# Fitting a nanobody to Immunity protein 51

A protein surface that mixes acidic side chains, aromatic rings and exposed backbone poses several chemical problems at once. A binder must compensate the charges it buries, cover nonpolar patches and replace the hydrogen bonds that the backbone makes with water. Here that surface belongs to Immunity protein 51 from Actinomycetes, and the binder is a nanobody. All structures and binding outcomes are predictions from modeled complexes, not measurements.

Target sequence, possibly one domain of the protein: MTQQPPGELDGARVLQFALIGPAQPATGNTFHFGDFPDVVRGLALACYEGGKSVYLFYCDAEWNVLTDTCHSTSQDAIDQARFEFGGLEFQDL

Starting nanobody: EVQLVESGGGLVQPGGSLRLSCAASGFTFSNYAMSWVRQAPGKGLEWIGRIRAPGSTLYNPSLKSLVTISRDNSKNTLYLQMNSLRAEDTATYYCARDRGAGAYALDIWGQGTTVTVSS

Here is the predicted structure of the unmutated complex.
Amino acid sequence: MTQQPPGELDGARVLQFALIGPAQPATGNTFHFGDFPDVVRGLALACYEGGKSVYLFYCDAEWNVLTDTCHSTSQDAIDQARFEFGGLEFQDL
Amino acid sequence: EVQLVESGGGLVQPGGSLRLSCAASGFTFSNYAMSWVRQAPGKGLEWIGRIRAPGSTLYNPSLKSLVTISRDNSKNTLYLQMNSLRAEDTATYYCARDRGAGAYALDIWGQGTTVTVSS
């Protein structure tokens, strides 16, 4: 998992990403249907073509998108991510 | 105006099948995840499942074998296929736009359509 995501995930253009390792503990502050915080290894901010929303993609070690959340701005997506995981460092792609 | 309108409910015999539809308007349907939720008479809400914008699905494990969620983005329509229906599947079925996190993740709801499973 140690690298970067692809430039596109599930048809959405990736803008920023963060890696999830031992330095990024899950907080437990948010419930997700499907209950998979233990398998999340990466987060990506992405936009669908023609869309104004910014998606936060929750990805496994192979950058498969497990679930997502939808936000009005990149900062809102980052705020949600930091609510869920500590120690996050977002990087531009 | 953002709207979701469910249809396709009705009376069905045990063991039967039914396909519910949810017509969406007023937003870019193809860019949003959508969920189905049901409420049996006198009971709380039960989440059925979620379909993401690109089409992948996630289901309540207790219902996974009974339901299929699909979408047709060209028609702005969400579907719920239900098979092998039982009396306990009698409920009002709602579609909702799904932002993906928290108790308030379902931000726009339809009026619901009622399914009654009875002999």

Numbering is sequential along each chain, not by an antibody scheme. All substitutions are in the nanobody, whose binding loops are CDR1, CDR2 and CDR3. Each trial modifies the baseline, the best design so far, and is compared with it.

## Trial 1: N31M, R50Q and P54N

Combining N31M in CDR1 with R50Q and P54N in CDR2 is predicted to impair binding greatly. In the baseline, the backbone of Asn31 hydrogen-bonds to target Tyr55, and Pro54 rests against target Asp10. Arg50 forms a salt bridge with target Asp68 and hydrogen-bonds to that residue's backbone and to target Thr67. The variant cannot be placed reliably on the target. Losing the positive charge is a plausible cause, but the substitutions' effects cannot be separated here.

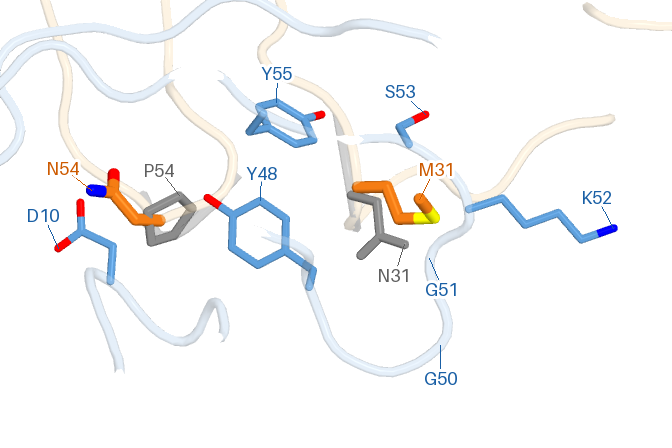
N31M and P54N are overlaid on the baseline pose, with old side chains gray, new ones orange and target residues, including Asp10, Tyr48 and Tyr55, blue. These views use one predicted model apiece and draw its polar contacts as dashes; only those that persist from model to model count as bonds in the text.

## Trial 2: P54L

With P54L alone, predicted affinity is much lower. Leucine is nonpolar like the proline beside target Asp10, yet no dependable complex emerges. Proline's compact ring restricts the backbone, so it may hold CDR2 in a shape that suits the site.

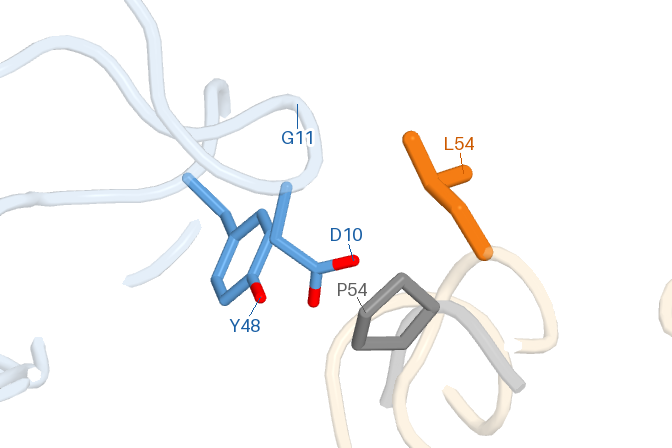
P54L is shown with target Asp10, Gly11 and Tyr48.

## Trial 3: P54N

The P54N variant is predicted to bind far more weakly. Asparagine could in principle hydrogen-bond to target Asp10, but the variant's placement is uncertain. Since polar and nonpolar replacements both fare poorly, proline's shape probably matters more than its polarity.

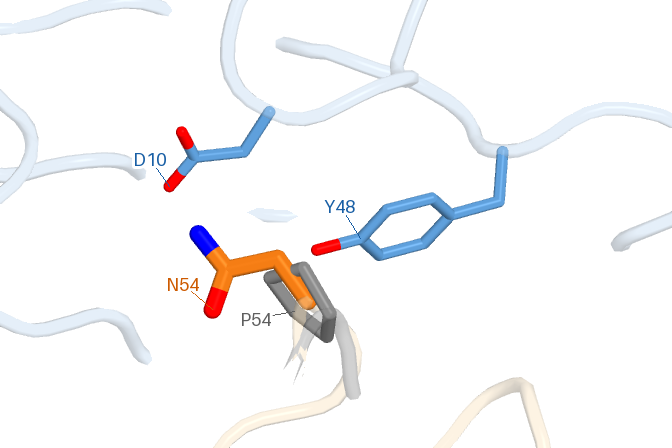
P54N is overlaid on the baseline pose beside target Asp10 and Tyr48.

## Trial 4: R52H

R52H, in CDR2, is expected to hurt severely. Arg52 forms salt bridges with target Asp10 and Asp68 and lies along target Val65 and Thr67. Histidine is shorter and mostly uncharged at neutral pH, so it probably cannot link these acids. The model finds no convincing arrangement for the variant.

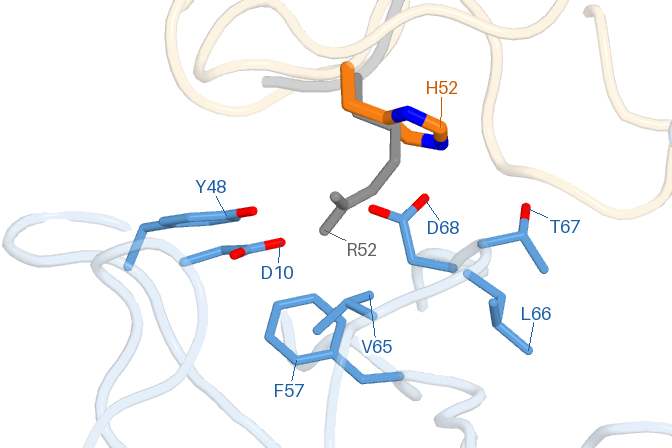
R52H is overlaid on the baseline pose among target Asp10, Val65, Thr67 and Asp68.

## Trial 5: A101S

Predicted affinity is lower with A101S, in CDR3. Ala101 sits in light contact with target Thr30, Phe31, His32, Thr69 and Gln80. Serine's hydroxyl might shed water there without finding a partner, although the variant's geometry is too uncertain to tell.

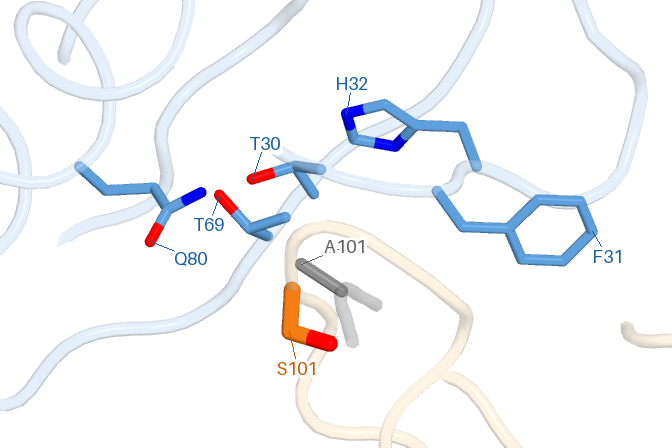
A101S is overlaid on the baseline pose near target Thr30, His32 and Thr69.

## Trial 6: A103Y

A103Y, in CDR3, is predicted to improve binding greatly. Ala103 has no consistent partner, whereas tyrosine lies against target Phe33. Elsewhere, nanobody Leu106 reaches the same ring, framework Trp47 meets target Gly34, and nanobody Gly102 forms a backbone hydrogen bond with target Phe31. Covering aromatic surface probably helps seat this target loop against the binder. The variant becomes the baseline.

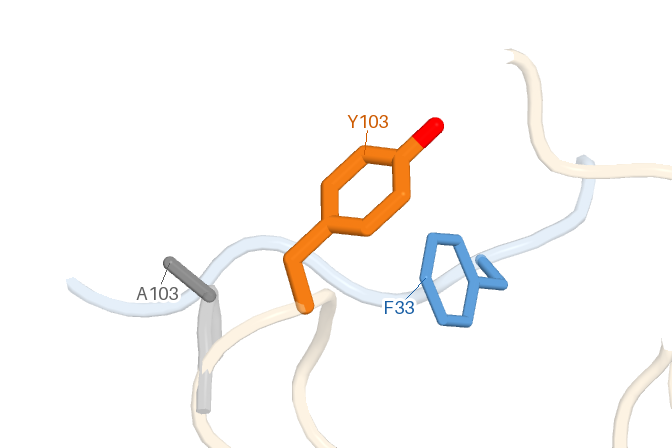
A103Y is shown with target Phe33.

## Trial 7: D98S

With D98S in CDR3, the nanobody is predicted to bind much more weakly. Asp98 only grazes target Phe33, and the variant has no well-defined placement, so contacts do not explain the loss. The aspartate may instead support the shape of CDR3.

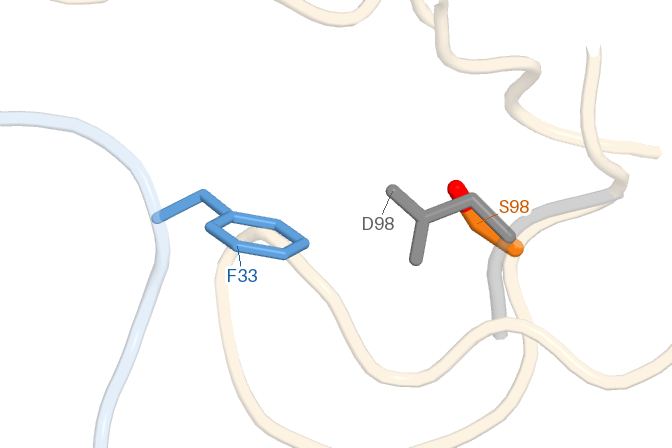
D98S is overlaid on the baseline pose near target Phe33.

## Trial 8: P54W, D98W and R99Q

Together, P54W, D98W and R99Q are expected to hurt badly. Arg99, in CDR3, contacts target Cys70 and hydrogen-bonds to its backbone; whether glutamine does so cannot be read from the unreliable complex. Bulky tryptophans replace Pro54 and Asp98, both already sensitive to change, so the result says little about position 99.

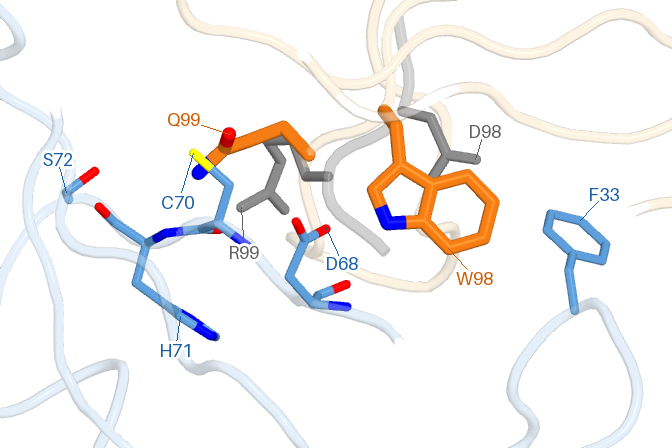
R99Q and D98W are overlaid on the baseline pose near target Phe33, Asp68 and Cys70.

## Trial 9: R99L

The R99L variant is predicted to bind more tightly. Leucine gives up arginine's side-chain hydrogen bond to target Cys70 but keeps the backbone pairing and close contact. Nanobody Asn31 gains contact with target Tyr48, while the Gly102 bond to target Phe31 and the Leu106 contact with target Phe33 disappear. A nonpolar side chain may be cheaper to bury beside cysteine than a charged one. R99L joins A103Y in the baseline.

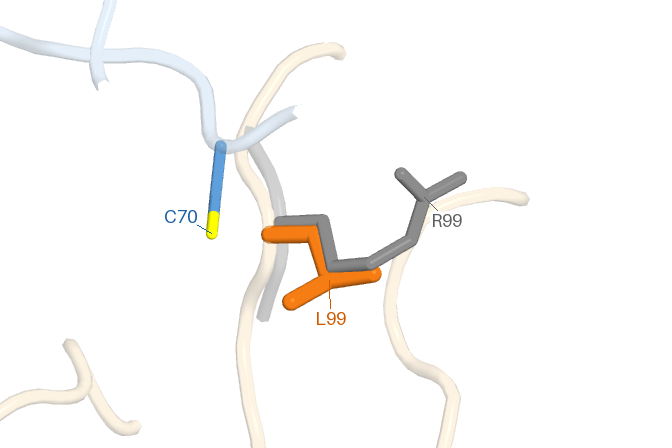
R99L is shown with target Cys70.

## Trial 10: R50H, L58Y and G102M

Predicted affinity is far lower with R50H and L58Y in CDR2 plus G102M in CDR3. The nanobody adopts a different pose. Met102 lies against target Val65, Thr67 and Asp68, with a backbone hydrogen bond to the last, while neither His50 nor Tyr58 engages consistently. These new contacts apparently do not make up for the original arrangement, including the polar network of Arg50.

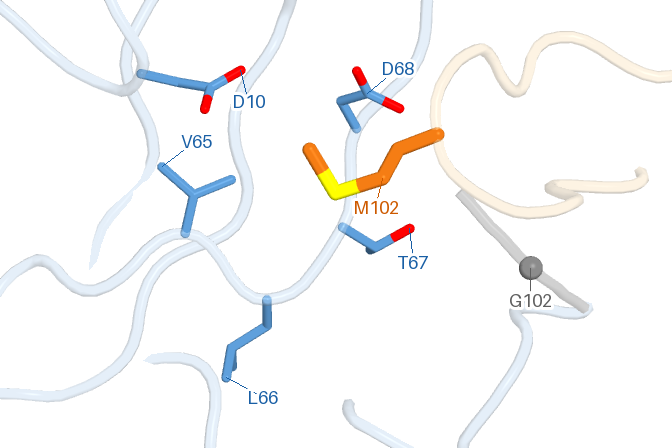
G102M is shown near target Val65, Thr67 and Asp68, with the baseline nanobody overlaid on the new pose.

## Trial 11: N31I, Y32F and Y103F

N31I and Y32F in CDR1, combined with Y103F, are expected to help. Ile31 loses a hydrogen bond that asparagine makes to the backbone of target Glu49, but retains contact with target Tyr48 and its own backbone bond to target Tyr55. Phe32 and Phe103 still meet target Cys70 and Phe33, respectively, so these contacts need no hydroxyl. Nanobody Pro54 also gains contact with target Tyr48.

Burying fewer polar groups may explain the gain, though no single substitution can be credited. All three enter the baseline.

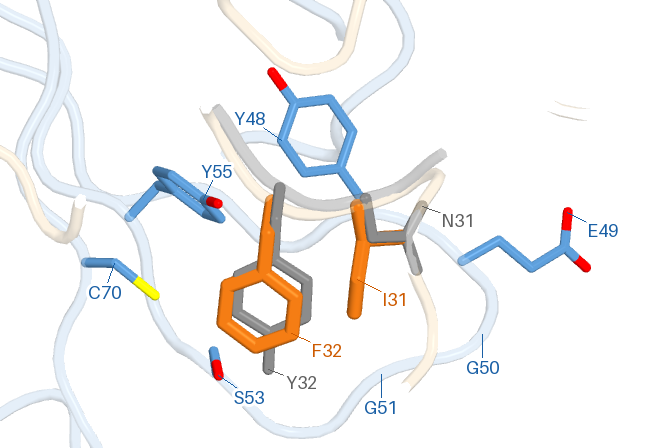
N31I and Y32F are shown with target Tyr48, Glu49, Tyr55 and Cys70.

## Trial 12: R52E

R52E is predicted to impair binding severely. The salt bridges to target Asp10 and Asp68 vanish, the pose changes, and Glu52 finds no lasting partner. Repulsion between acids is likely, and together with R52H this suggests a need for a long, positive side chain.

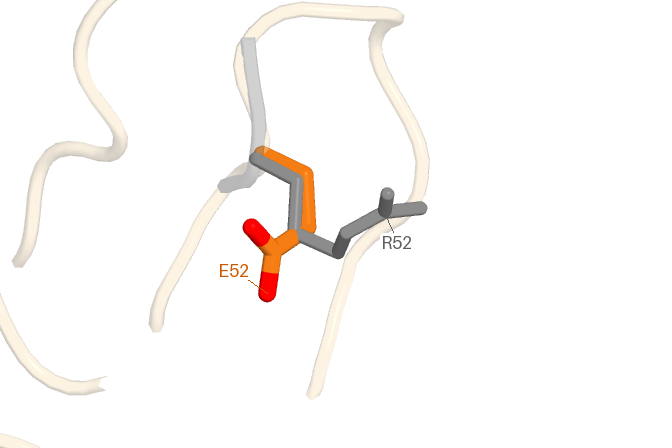
R52E is shown with the baseline nanobody overlaid on the new pose and no target residue close enough to draw.

## Trial 13: F32T, R50T and P54R

A variant carrying F32T, R50T and P54R is predicted to bind far more weakly. It removes the aromatic ring beside target Cys70, a charge paired with target Asp68 and the proline against target Asp10 and Tyr48. No trustworthy complex results, and any of these losses could contribute.

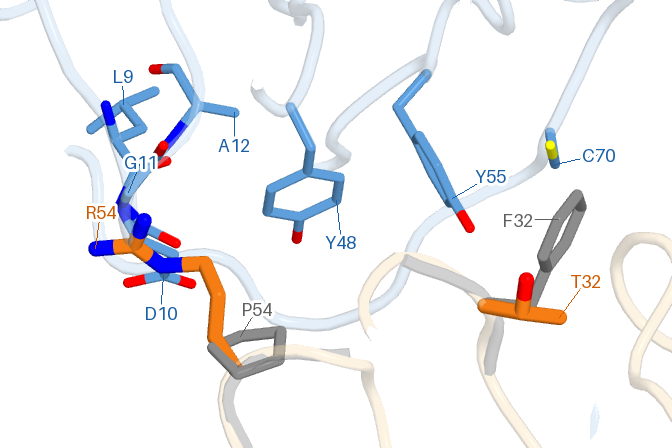
P54R and F32T are overlaid on the baseline pose near target Asp10, Tyr48, Tyr55 and Cys70.

## Trial 14: G100R

G100R, in CDR3, is expected to hurt greatly. The backbone of Gly100 hydrogen-bonds to target His32, while the variant's position is unresolved. Glycine permits close approach and unusual backbone angles, either of which arginine could prevent.

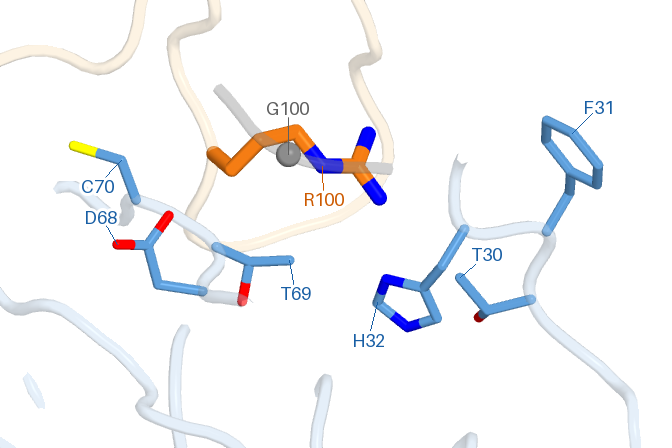
G100R is overlaid on the baseline pose near target His32, Asp68 and Thr69.

## Trial 15: L58Y, G100A and F103D

With L58Y, G100A and F103D, predicted affinity is much lower. Leu58 only skims target Phe33 and Gly34. The other substitutions add a methyl group near target His32 and replace the ring against target Phe33 with a charge. Both seem unfavorable, but neither is isolated, and the model offers no firm placement.

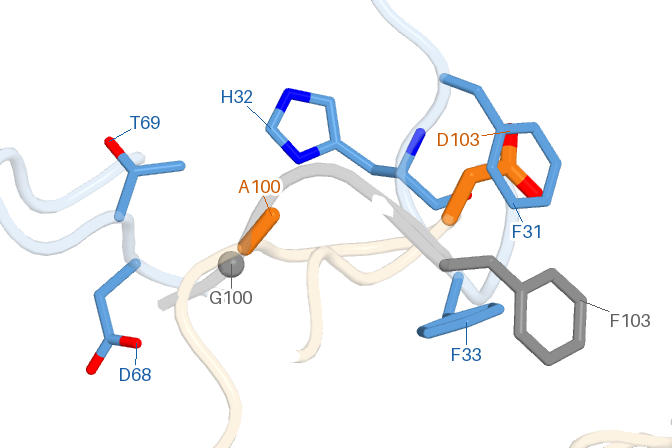
G100A and F103D are overlaid on the baseline pose near target Phe31, His32 and Phe33.

## Trial 16: F32L, G102T and F103I

The combination of F32L, G102T and F103I is predicted to impair binding sharply. Leu32 makes only faint contact with target Tyr55 and Cys70, and Ile103 no longer holds target Phe33. Thr102, like glycine, contacts little, and nanobody Pro54 separates from target Tyr48. Aliphatic side chains may lack the reach and flat face of the rings, though the threonine could also contribute.

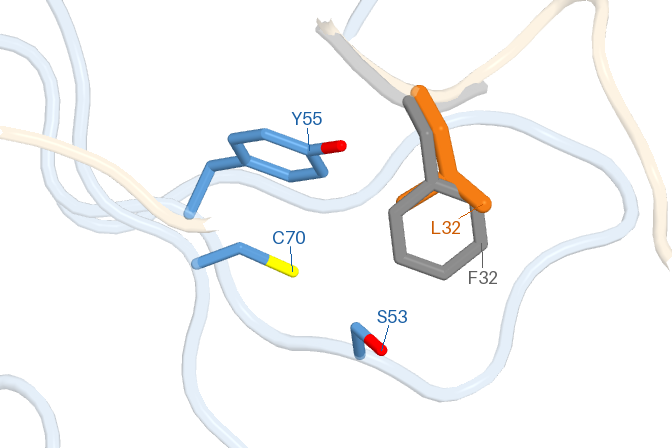
F32L is shown with target Ser53, Tyr55 and Cys70.

## Trial 17: R50S

On its own, R50S is expected to hurt severely. Serine is neutral and probably too short to reproduce arginine's bonds to target Thr67 and Asp68, and no clear binding mode emerges. Removing Arg50 is thus enough for a large predicted loss.

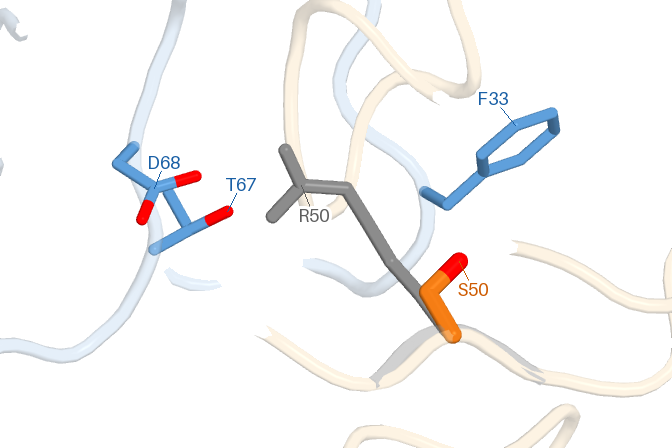
R50S is overlaid on the baseline pose near target Phe33, Thr67 and Asp68.

## Trial 18: A101V

The A101V variant is predicted to bind much more weakly. Valine presses against target Thr30 and Thr69, which alanine merely brushes. Added contact need not mean better fit: considered alongside A101S, the result suggests a space with little room beyond a methyl group.

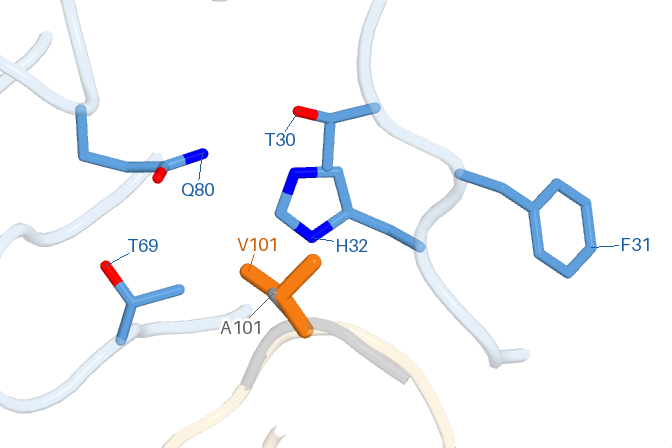
A101V is shown with target Thr30, Phe31, His32, Thr69 and Gln80.

## Trial 19: R50K

Predicted affinity is far lower with R50K. Lysine preserves the positive charge, yet the variant cannot be positioned with confidence. Arginine's flat guanidinium group donates hydrogen bonds in several directions, which probably lets it engage target Thr67 and Asp68 together as neither lysine nor serine can.

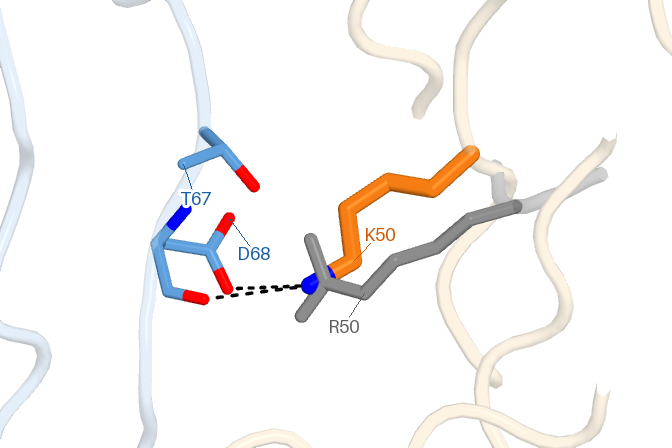
R50K is shown with target Thr67 and Asp68.

## What the target wants from a binder

The best design is that of trial 11, which differs from the start by N31I, Y32F, R99L and A103F. Its interface is modeled with confidence, and it is predicted to bind far more tightly than the starting nanobody.

Final sequence: EVQLVESGGGLVQPGGSLRLSCAASGFTFSIFAMSWVRQAPGKGLEWIGRIRAPGSTLYNPSLKSLVTISRDNSKNTLYLQMNSLRAEDTATYYCARDLGAGFYALDIWGQGTTVTVSS

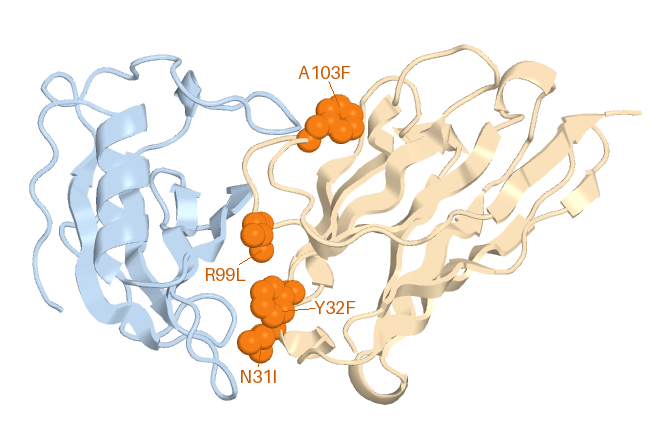
The final complex shows the target in pale blue and the nanobody in pale orange, with side chains that differ from the start as orange spheres.

At the target's acidic patch, the predictions favor arginine at nanobody positions 50 and 52, the first engaging target Thr67 and Asp68 and the second linking target Asp10 and Asp68. Nearby, they favor proline at 54, which joins nanobody Ala53 against target Tyr48.

Around this polar center, they favor nonpolar side chains. An aromatic ring at 103 covers target Phe33 alongside framework Trp47. Leu99 and Phe32 meet target Cys70, and Ile31 meets target Tyr48, although the gains at 31 and 32 are seen only in combination. Backbone hydrogen bonds from nanobody positions 31, 99 and 100 complete the interface.

The predictions argue against replacing Arg50, even with lysine, or disturbing Arg52, Pro54 or Asp98. They also favor keeping Gly100 and Ala101 small, even where a larger side chain would touch more of the target.